# Shaping a nanobody against a fructose phosphotransferase

The surface this nanobody covers is mostly helical, with nonpolar side chains, a histidine and a tyrosine bordered by charged groups and short loops. It belongs to protein-N(pi)-phosphohistidine--D-fructose phosphotransferase, possibly a single domain of that protein. All structures here are computed, and every verdict on binding rests on assessing those models, not on measurement.

Target sequence: MKIVGVAACITGVAHTYMAQEAIEQECKKRGYDVKVETQGGMGIENELSEDEIAEADVVILAIAIGIEGVERFEDKEDAGLVISLNPAEVVRDPAAIIDRAEKLAS

Starting nanobody: QVQLQESGGGLVQAGGSLRLSCAASGTISSKSSMGWYRQAPGKEREFVATILSRGSTYYADSVKGRFTISRDNAKNTVYLQMNSLKPEDTAVYYCAVEQLLDPFETYWGQGTQVTVSS

In silico complex, binder last:
């Protein structure tokens, strides 16, 4: 399974990295391919390409603010393959979020 | 309630080293991060480094390879080892504790001045 995501938070750069780490570690534990872009005080890091988004089975937007390039996800959104939640929800229970992604892809 | 106290700032010549410390008192979430930001005169506060509760570290590009963040969980203390200091590193350095869970807050220290002379 291929998962891509974006992590972005209103306050503090570390909140963004916490959400990124939570998604990546759970995906790695399950043997899934994963790439999570961050948008925060450092700008865009680990940026997702259009091809990477197109190849993904599910998109996870762990965001508390509007993000740059949200239109990149319109096709996945239209297909019902986007999960949107705030960073704290991902950090609280990453397994539950990846369980939701598995159900969407099935 | 979290109270933060920075120490270790001062005046140093370019190429020199300083070690900043920040002790946190009060209750810190087990999933909090501890980190450092800096603000030079006339500029916005910028991220320097953070260490997550699991030990992962992240650095601003401008300090990578020169600065090392570490934490002593027994003392609730974060350290910033600053090597190969440059005049552009001159700023007030602020300690931060960032929590995502109960409550979702960022706590700030009062800051410590670092001045790097040429």
């Amino acid at each position: 399974m291929k998962i891509v995501g974006v992590a972005a938070c209103i306050t503090g750069v570390a909140h963004t990295y916490m959400a990124q780490e939570a998604i990546e570690q759970e995906c790695k534990k399950r043997g899934y391919d994963v790439k999570v872009e961050t948008q925060g005080g450092m700008g865009i890091e680990n940026e997702l390409s259009e091809d990477e988004i197109a190849e993904a089975d599910v998109v996870i937007l762990a965001i508390a603010i509007g993000i740059e390039g949200v239109e990149r996800f319109e096709d996945k959104e239209d297909a019902g393959l986007v999960i949107s939640l705030n960073p704290a929800e991902v950090v609280r229970d990453p397994a539950a979020i990846i369980d939701r992604a598995e159900k969407l892809a099935s | 309630q979290v109270q933060l106290q920075e120490s270790g700032g001062g005046l140093v010549q370019a190429g020199g080293s300083l070690r900043l410390s920040c002790a946190a008192s009060g209750t810190i979430s087990s999933k909090s991060s501890m980190g450092w930001y800096r603000q030079a005169p006339g500029k916005e506060r910028e991220f320097v480094a953070t260490i997550l509760s699991r030990g992962s570290t992240y650095y601003a590009d401008s300090v990578k390879g020169r600065f090392t963040i570490s934490r002593d969980n027994a003392k609730n203390t974060v350290y910033l080892q600053m090597n190969s200091l440059k005049p552009e590193d001159t700023a007030v350095y602020y300690c931060a504790v960032e929590q995502l869970l109960d409550p979702f807050e960022t706590y700030w220290g009062q800051g410590t001045q670092v001045t790097v002379s040429s």

Residues are numbered sequentially along each chain, without an antibody numbering scheme. Substitutions are always in the binder, mostly in its binding loops, CDR1 to CDR3. Each candidate is built on the best design so far and compared with it.

## CDR2 and CDR3 against the helices

What happens when p.Leu52Tyr and p.Glu105Asn are made together? In CDR2, Leu52 rests against the target's Tyr17, Met18 and Glu21, while Glu105 in CDR3 only grazes target His15.

Prediction: a loss, with no reliable model of the complex. Tyrosine may crowd the space leucine fills, but either substitution could be responsible.

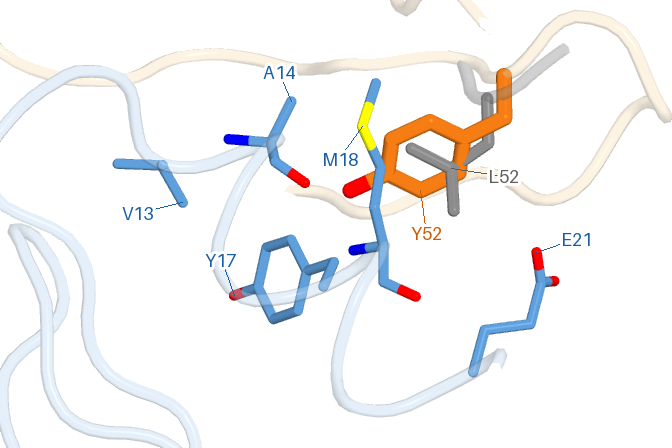
The p.Leu52Tyr variant is laid onto the earlier pose near target Tyr17, Met18 and Glu21, with the old side chain gray, the new one orange and target residues blue. Throughout, dashed lines are the polar contacts of just the one model drawn; the text counts only contacts that most of the models share.

How does p.Thr106Leu fare? Thr106, near the end of CDR3, just brushes the target's His15.

Prediction: this is a loss, and the binder's placement becomes uncertain. So faint an original contact does not explain the result.

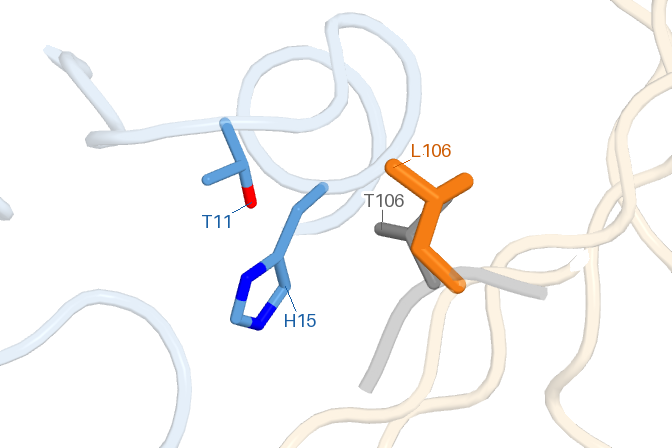
Substitution p.Thr106Leu is shown with target Thr11 and His15.

What does p.Pro103Gly do? Pro103 lies in CDR3 and has no lasting contact with the target.

Prediction: a gain, and Gly103 is carried forward. Glycine makes no consistent contact either, but its neighbours change. Binder Lys31 trades a backbone hydrogen bond with target Val91 for packing against Val91 and Arg92, and binder Ser33 reaches target Met18. The binder also gives up Tyr37's hydrogen bond to target Val13 and Thr50's contact with target Ala14. Removing proline's backbone constraint may let the loop settle differently.

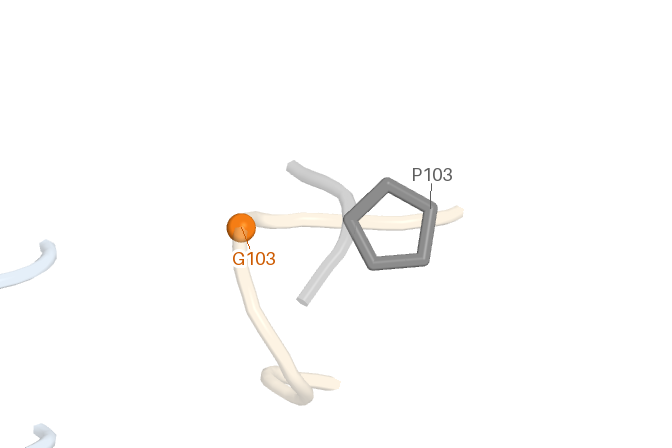
Substitution p.Pro103Gly is shown with no target residue near enough to draw.

What follows from pairing p.Leu52Phe with p.Phe104Val? Leu52 now touches target Met18 and Glu21. Phe104 in CDR3 nestles among the target's Cys9, His15, Met18, Pro87, Ala88 and Val91.

Prediction: the pair brings a large loss and no dependable pose. Valine could underfill that largely nonpolar pocket, and phenylalanine could be too bulky at 52; the effects cannot be separated.

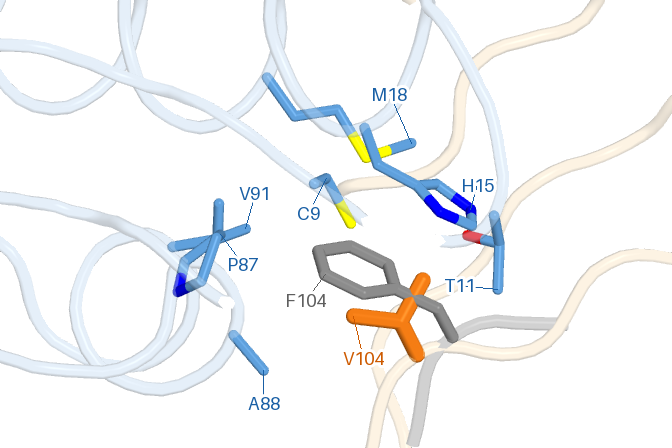
Substitution p.Phe104Val is shown amid target Cys9, His15, Met18, Pro87, Ala88 and Val91.

And p.Leu52Glu with p.Thr106Tyr? Leu52 lies against target Met18 and Glu21, and Thr106 skims target His15.

Prediction: a large loss, leaving the binding geometry unresolved. A new carboxylate beside target Glu21 could be repelled, though the tyrosine may contribute too.

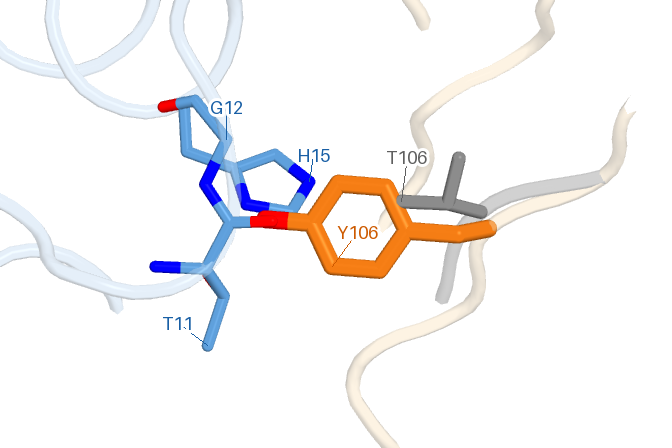
The p.Thr106Tyr variant is laid onto the earlier pose near target Thr11, Gly12 and His15.

What is the effect of p.Leu100Trp? Leu100 in CDR3 leans on the target's Ala88, Val91 and Arg92.

Prediction: the loss is large, and no trustworthy complex emerges. Tryptophan is also hydrophobic, but its broad, rigid rings may not fit where leucine does.

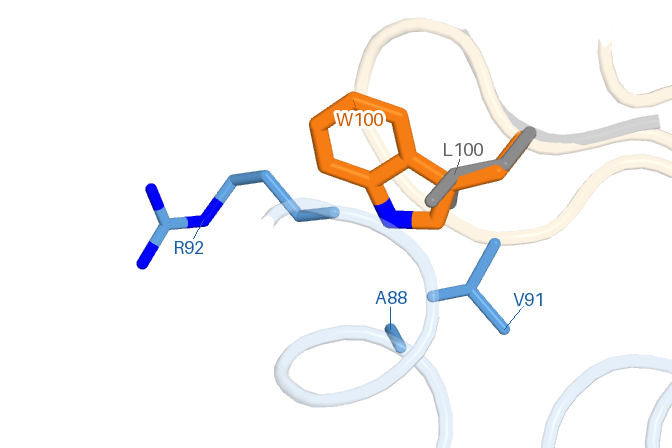
Substitution p.Leu100Trp is shown beside target Ala88, Val91 and Arg92.

## Around the target's Ala14, Tyr17 and Met18

How does the interface respond to p.Tyr58Asn? Tyr58 in CDR2 sits against the target's Tyr17.

Prediction: a loss. Asn58 still touches Tyr17, and binder Thr50 joins it. However, binder Ser56 loses its hydrogen bond to target Glu21, Ser33 leaves target Met18, and Lys31 swaps contact with target Arg92 for a bond to Val91's backbone. A small amide probably covers the target's ring less well than another ring does.

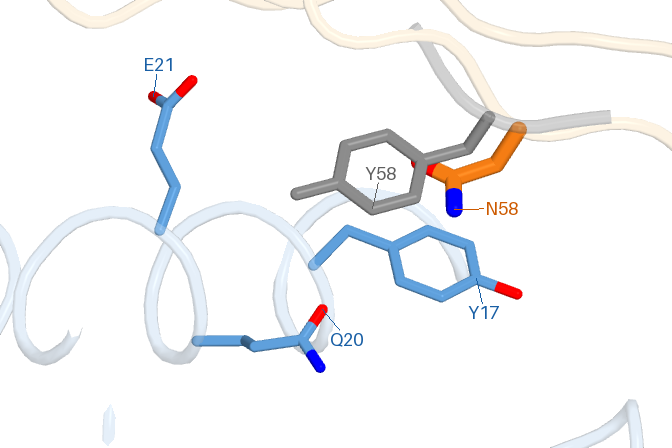
Substitution p.Tyr58Asn is shown with target Tyr17, Gln20 and Glu21.

What comes of p.Glu98Leu? In the best design so far, Glu98 of CDR3 contacts target Ala14.

Prediction: essentially no change, so glutamate stays. Leu98 touches target Ala14, His15 and Met18, while binder Phe104 slips away from target Cys9. The added packing may be offset by that slip, and the charge at 98 appears dispensable here.

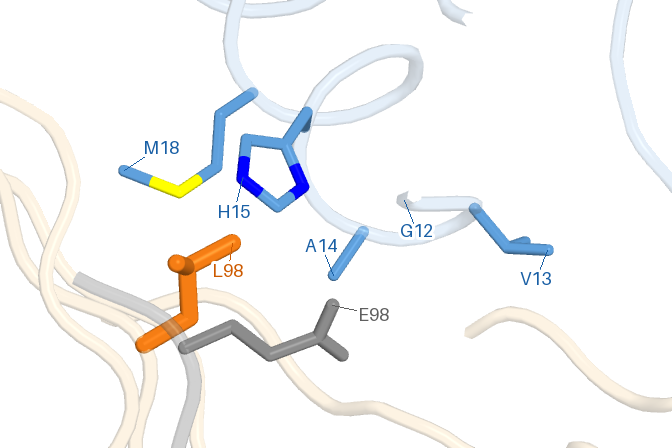
Substitution p.Glu98Leu is shown near target Ala14, His15 and Met18.

Where does p.Ser33Leu lead? Ser33 in CDR1 touches the target's Met18.

Prediction: it leads to a large loss, without a convincing docked arrangement. Leucine ordinarily suits a methionine neighbour, so the likelier problem is lack of room.

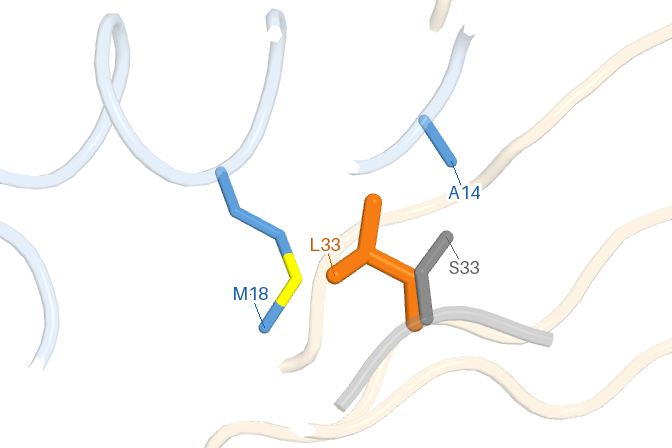
Substitution p.Ser33Leu is shown beside target Ala14 and Met18.

What about p.Phe104Met? The Phe104 ring occupies the target pocket running from Cys9, His15 and Met18 to Pro87, Ala88 and Val91.

Prediction: the two designs come out about even, and phenylalanine remains. Met104 reaches only His15, Met18 and Ala88. Meanwhile binder Tyr37 regains its bond to target Val13, Thr50 returns to target Ala14, and Glu98 meets target His15. A flexible nonpolar chain seems adequate, perhaps because these other contacts compensate.

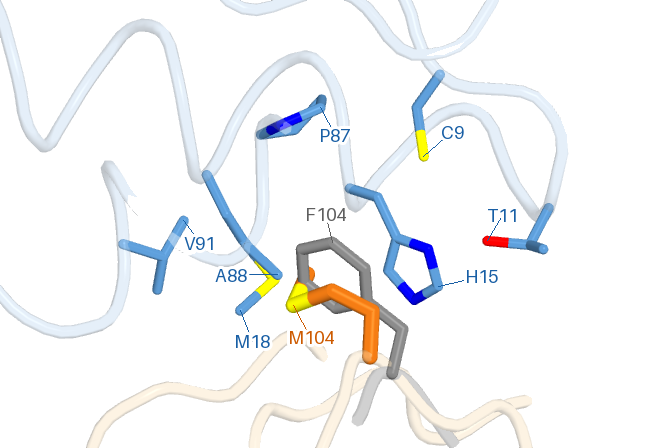
Substitution p.Phe104Met is shown among target Cys9, His15, Met18, Pro87, Ala88 and Val91.

## The Gln25 and Ala88 flanks

What changes with p.Arg54Gly? Arg54 in CDR2 lies along the target's Gln25 and hydrogen-bonds to it.

Prediction: a neutral result, and arginine is retained. Gly54 only brushes target Glu21 and Gln25, while the backbone of binder Ser56 gains a hydrogen bond to Glu21. The arginine's bond may be worth little, as is common where water competes, or the new one may replace it.

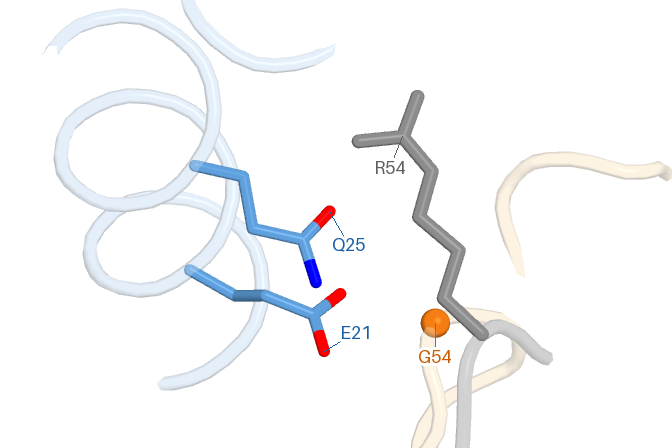
Substitution p.Arg54Gly is shown with target Glu21 and Gln25.

How does p.Leu100Arg compare? Leu100 covers target Ala88 and Val91 and touches Arg92.

Prediction: a large loss follows, and the binder finds no well-defined position. Arginine brings positive charge to a nonpolar patch beside another arginine. Like tryptophan, it may also simply be too large.

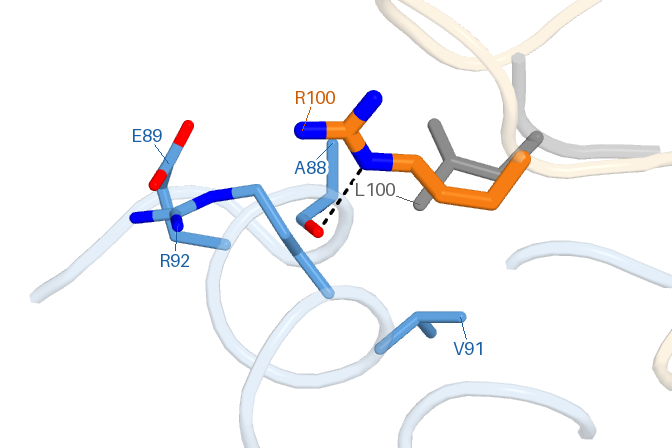
Substitution p.Leu100Arg is shown near target Ala88, Glu89, Val91 and Arg92.

What do p.Arg54His and p.Tyr58Met do together? Arg54 bonds to target Gln25, and Tyr58 meets target Tyr17.

Prediction: together they give a loss. His54 touches Glu21 and Gln25 without the hydrogen bond, Met58 stays against Tyr17, and binder Lys31 gains a bond to target Val91's backbone. Since glycine is tolerated at 54, suspicion falls on the missing ring at 58, though neither substitution is tested alone.

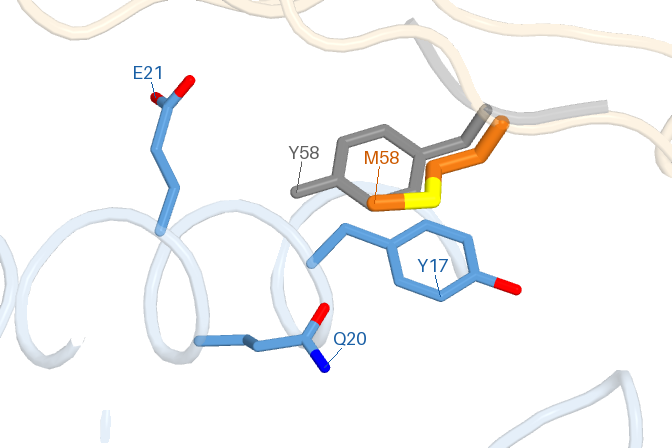
Substitution p.Tyr58Met is shown beside target Tyr17, Gln20 and Glu21.

What does the added hydroxyl of p.Phe104Tyr do? Phe104 contacts target Cys9, His15, Met18, Pro87, Ala88 and Val91.

Prediction: a loss. Tyr104 hydrogen-bonds to Pro87's backbone but no longer touches Met18 or Val91. Binder Ser33 also leaves Met18, and Lys31 exchanges its packing against Val91 and Arg92 for a backbone bond to Val91, while Thr50 regains target Ala14. Accommodating the hydroxyl may shift the ring and cost more than its bond returns.

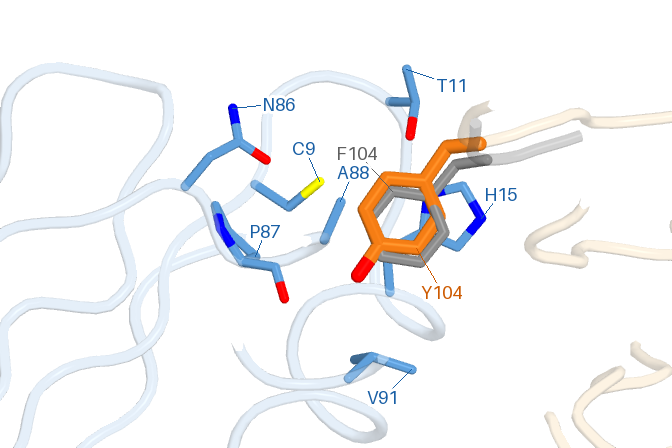
Substitution p.Phe104Tyr is shown with target Cys9, His15, Pro87, Ala88 and Val91.

## Around Glu21 and His15

What results from p.Leu52Asp on its own? Leu52 sits against the target's Met18 and Glu21.

Prediction: the result is a large loss, with no credible pose. This substitution isolates position 52. Aspartate probably both removes nonpolar cover from Met18 and puts negative charge against Glu21.

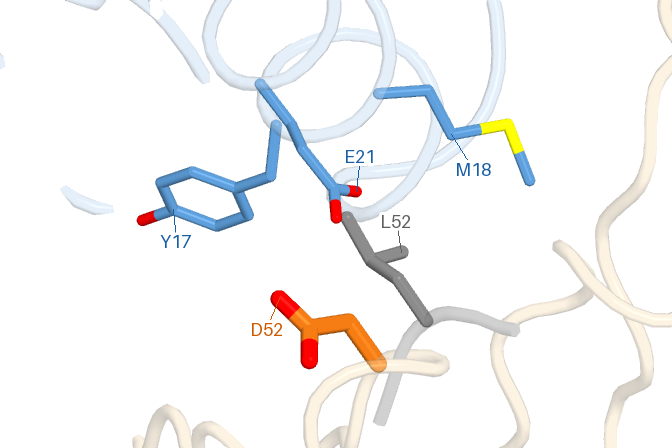
Substitution p.Leu52Asp is shown near target Tyr17, Met18 and Glu21.

What happens with p.Ser56Arg and p.Tyr58His? In CDR2, Ser56 hydrogen-bonds to target Glu21, and Tyr58 rests on target Tyr17.

Prediction: a gain, and both substitutions enter the best design so far. Arg56 lies along Glu21 and forms a salt bridge with target Glu24, while His58 keeps the contact with Tyr17. A long, positive side chain plausibly suits this acidic edge, and histidine preserves an aromatic ring, unlike asparagine or methionine. The credit belongs to the pair.

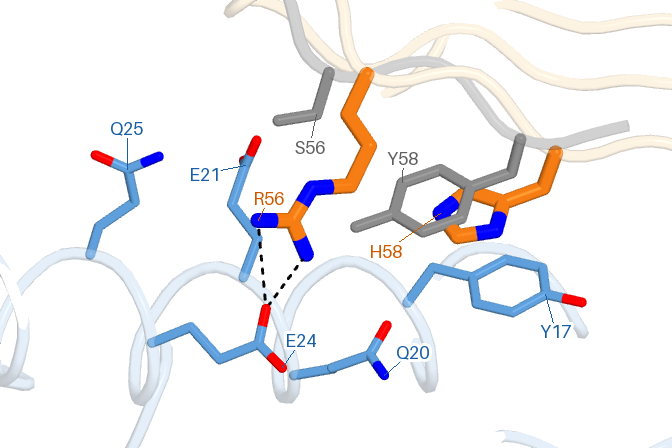
Substitutions p.Ser56Arg and p.Tyr58His are shown with target Tyr17, Glu21 and Glu24.

How does p.Thr106Leu fare in this background? Thr106 makes only glancing contact with target Thr11 and His15.

Prediction: here it is a gain, and Leu106 is kept. The leucine has no persistent target contact. Binder Tyr37 recovers its bond to target Val13 and Glu98 adds target Gly12 and His15, while Leu100 leaves target Ala88 and Phe104 leaves Met18. The effect is probably indirect, through the shape of CDR3. The same substitution gives a predicted loss in the starting design, so it appears to depend on the intervening changes.

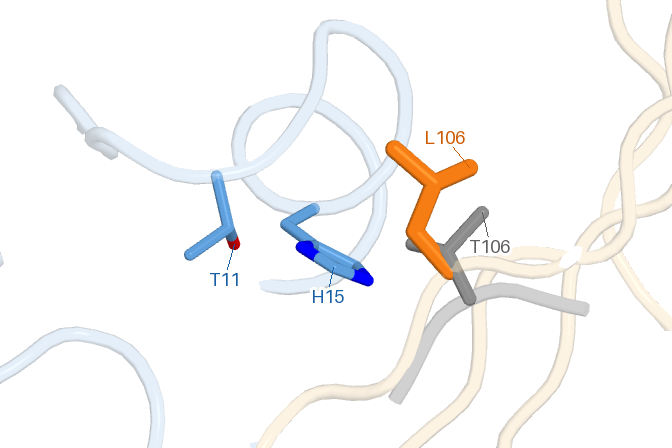
Substitution p.Thr106Leu is shown in this background with target Thr11 and His15.

What do p.Lys31Asn and p.Leu52Gln bring? Lys31 in CDR1 lies against target Val91 and Arg92, and Leu52 against target Tyr17, Met18 and Glu21.

Prediction: they bring a large loss. Asn31 merely grazes Met18 and Val91, Gln52 keeps only Glu21, and binder Arg56 stops lying along Glu21. Both amides seem to give up nonpolar contact, though their shares of the loss are unknown.

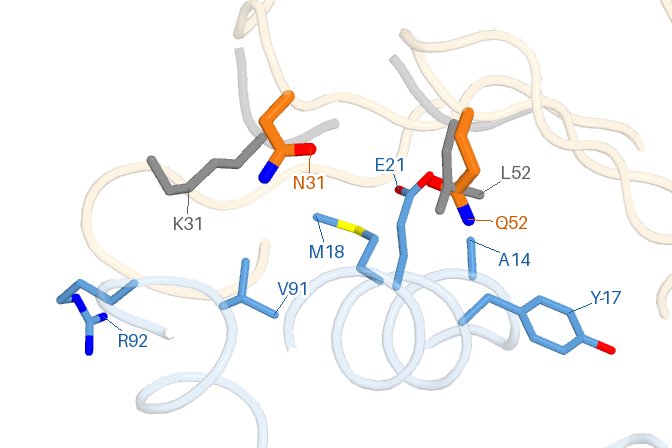
Substitutions p.Leu52Gln and p.Lys31Asn are shown with target Tyr17, Met18, Glu21, Val91 and Arg92.

## What this surface asks of a binder

The best design overall carries p.Ser56Arg, p.Tyr58His, p.Pro103Gly and p.Thr106Leu. It shows a large predicted gain over the start, with moderate confidence in its modelled interface.

Final nanobody: QVQLQESGGGLVQAGGSLRLSCAASGTISSKSSMGWYRQAPGKEREFVATILSRGRTHYADSVKGRFTISRDNAKNTVYLQMNSLKPEDTAVYYCAVEQLLDGFELYWGQGTQVTVSS

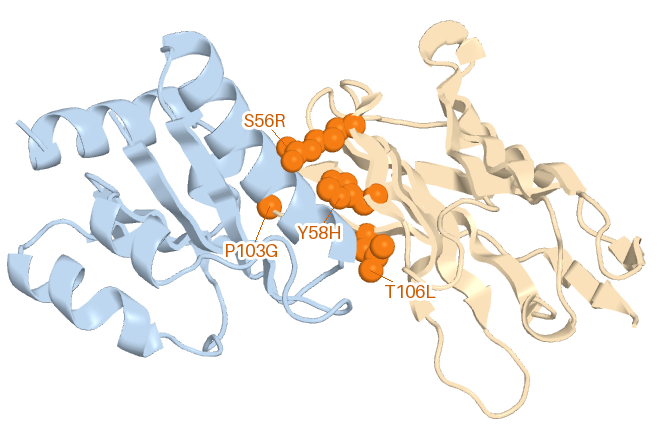
The final complex shows the target in pale blue, the binder in pale orange and the side chains that differ from the start as orange spheres.

The predictions favor a closely fitted, nonpolar core. In the binder, that means leucine at 52 against target Tyr17, Met18 and Glu21, leucine at 100 against Val91 and Arg92, and phenylalanine or methionine at 104 near His15 and Ala88. A small residue seems to suit position 33 beside target Met18.

Around that core, the models favor arginine at 56 reaching target Glu24, together with an aromatic ring at 58 against Tyr17. They also favor glycine at 103 and, with those changes present, leucine at 106, although neither holds the target directly. Positions 54 and 98 tolerate some change.

The predictions argue against negative charge at 52, where every replacement tried is part of a loss, and against extra bulk at 33, bulk or positive charge at 100, and a hydroxyl on the ring at 104. On this surface, a new hydrogen bond does not appear to make up for disturbed packing.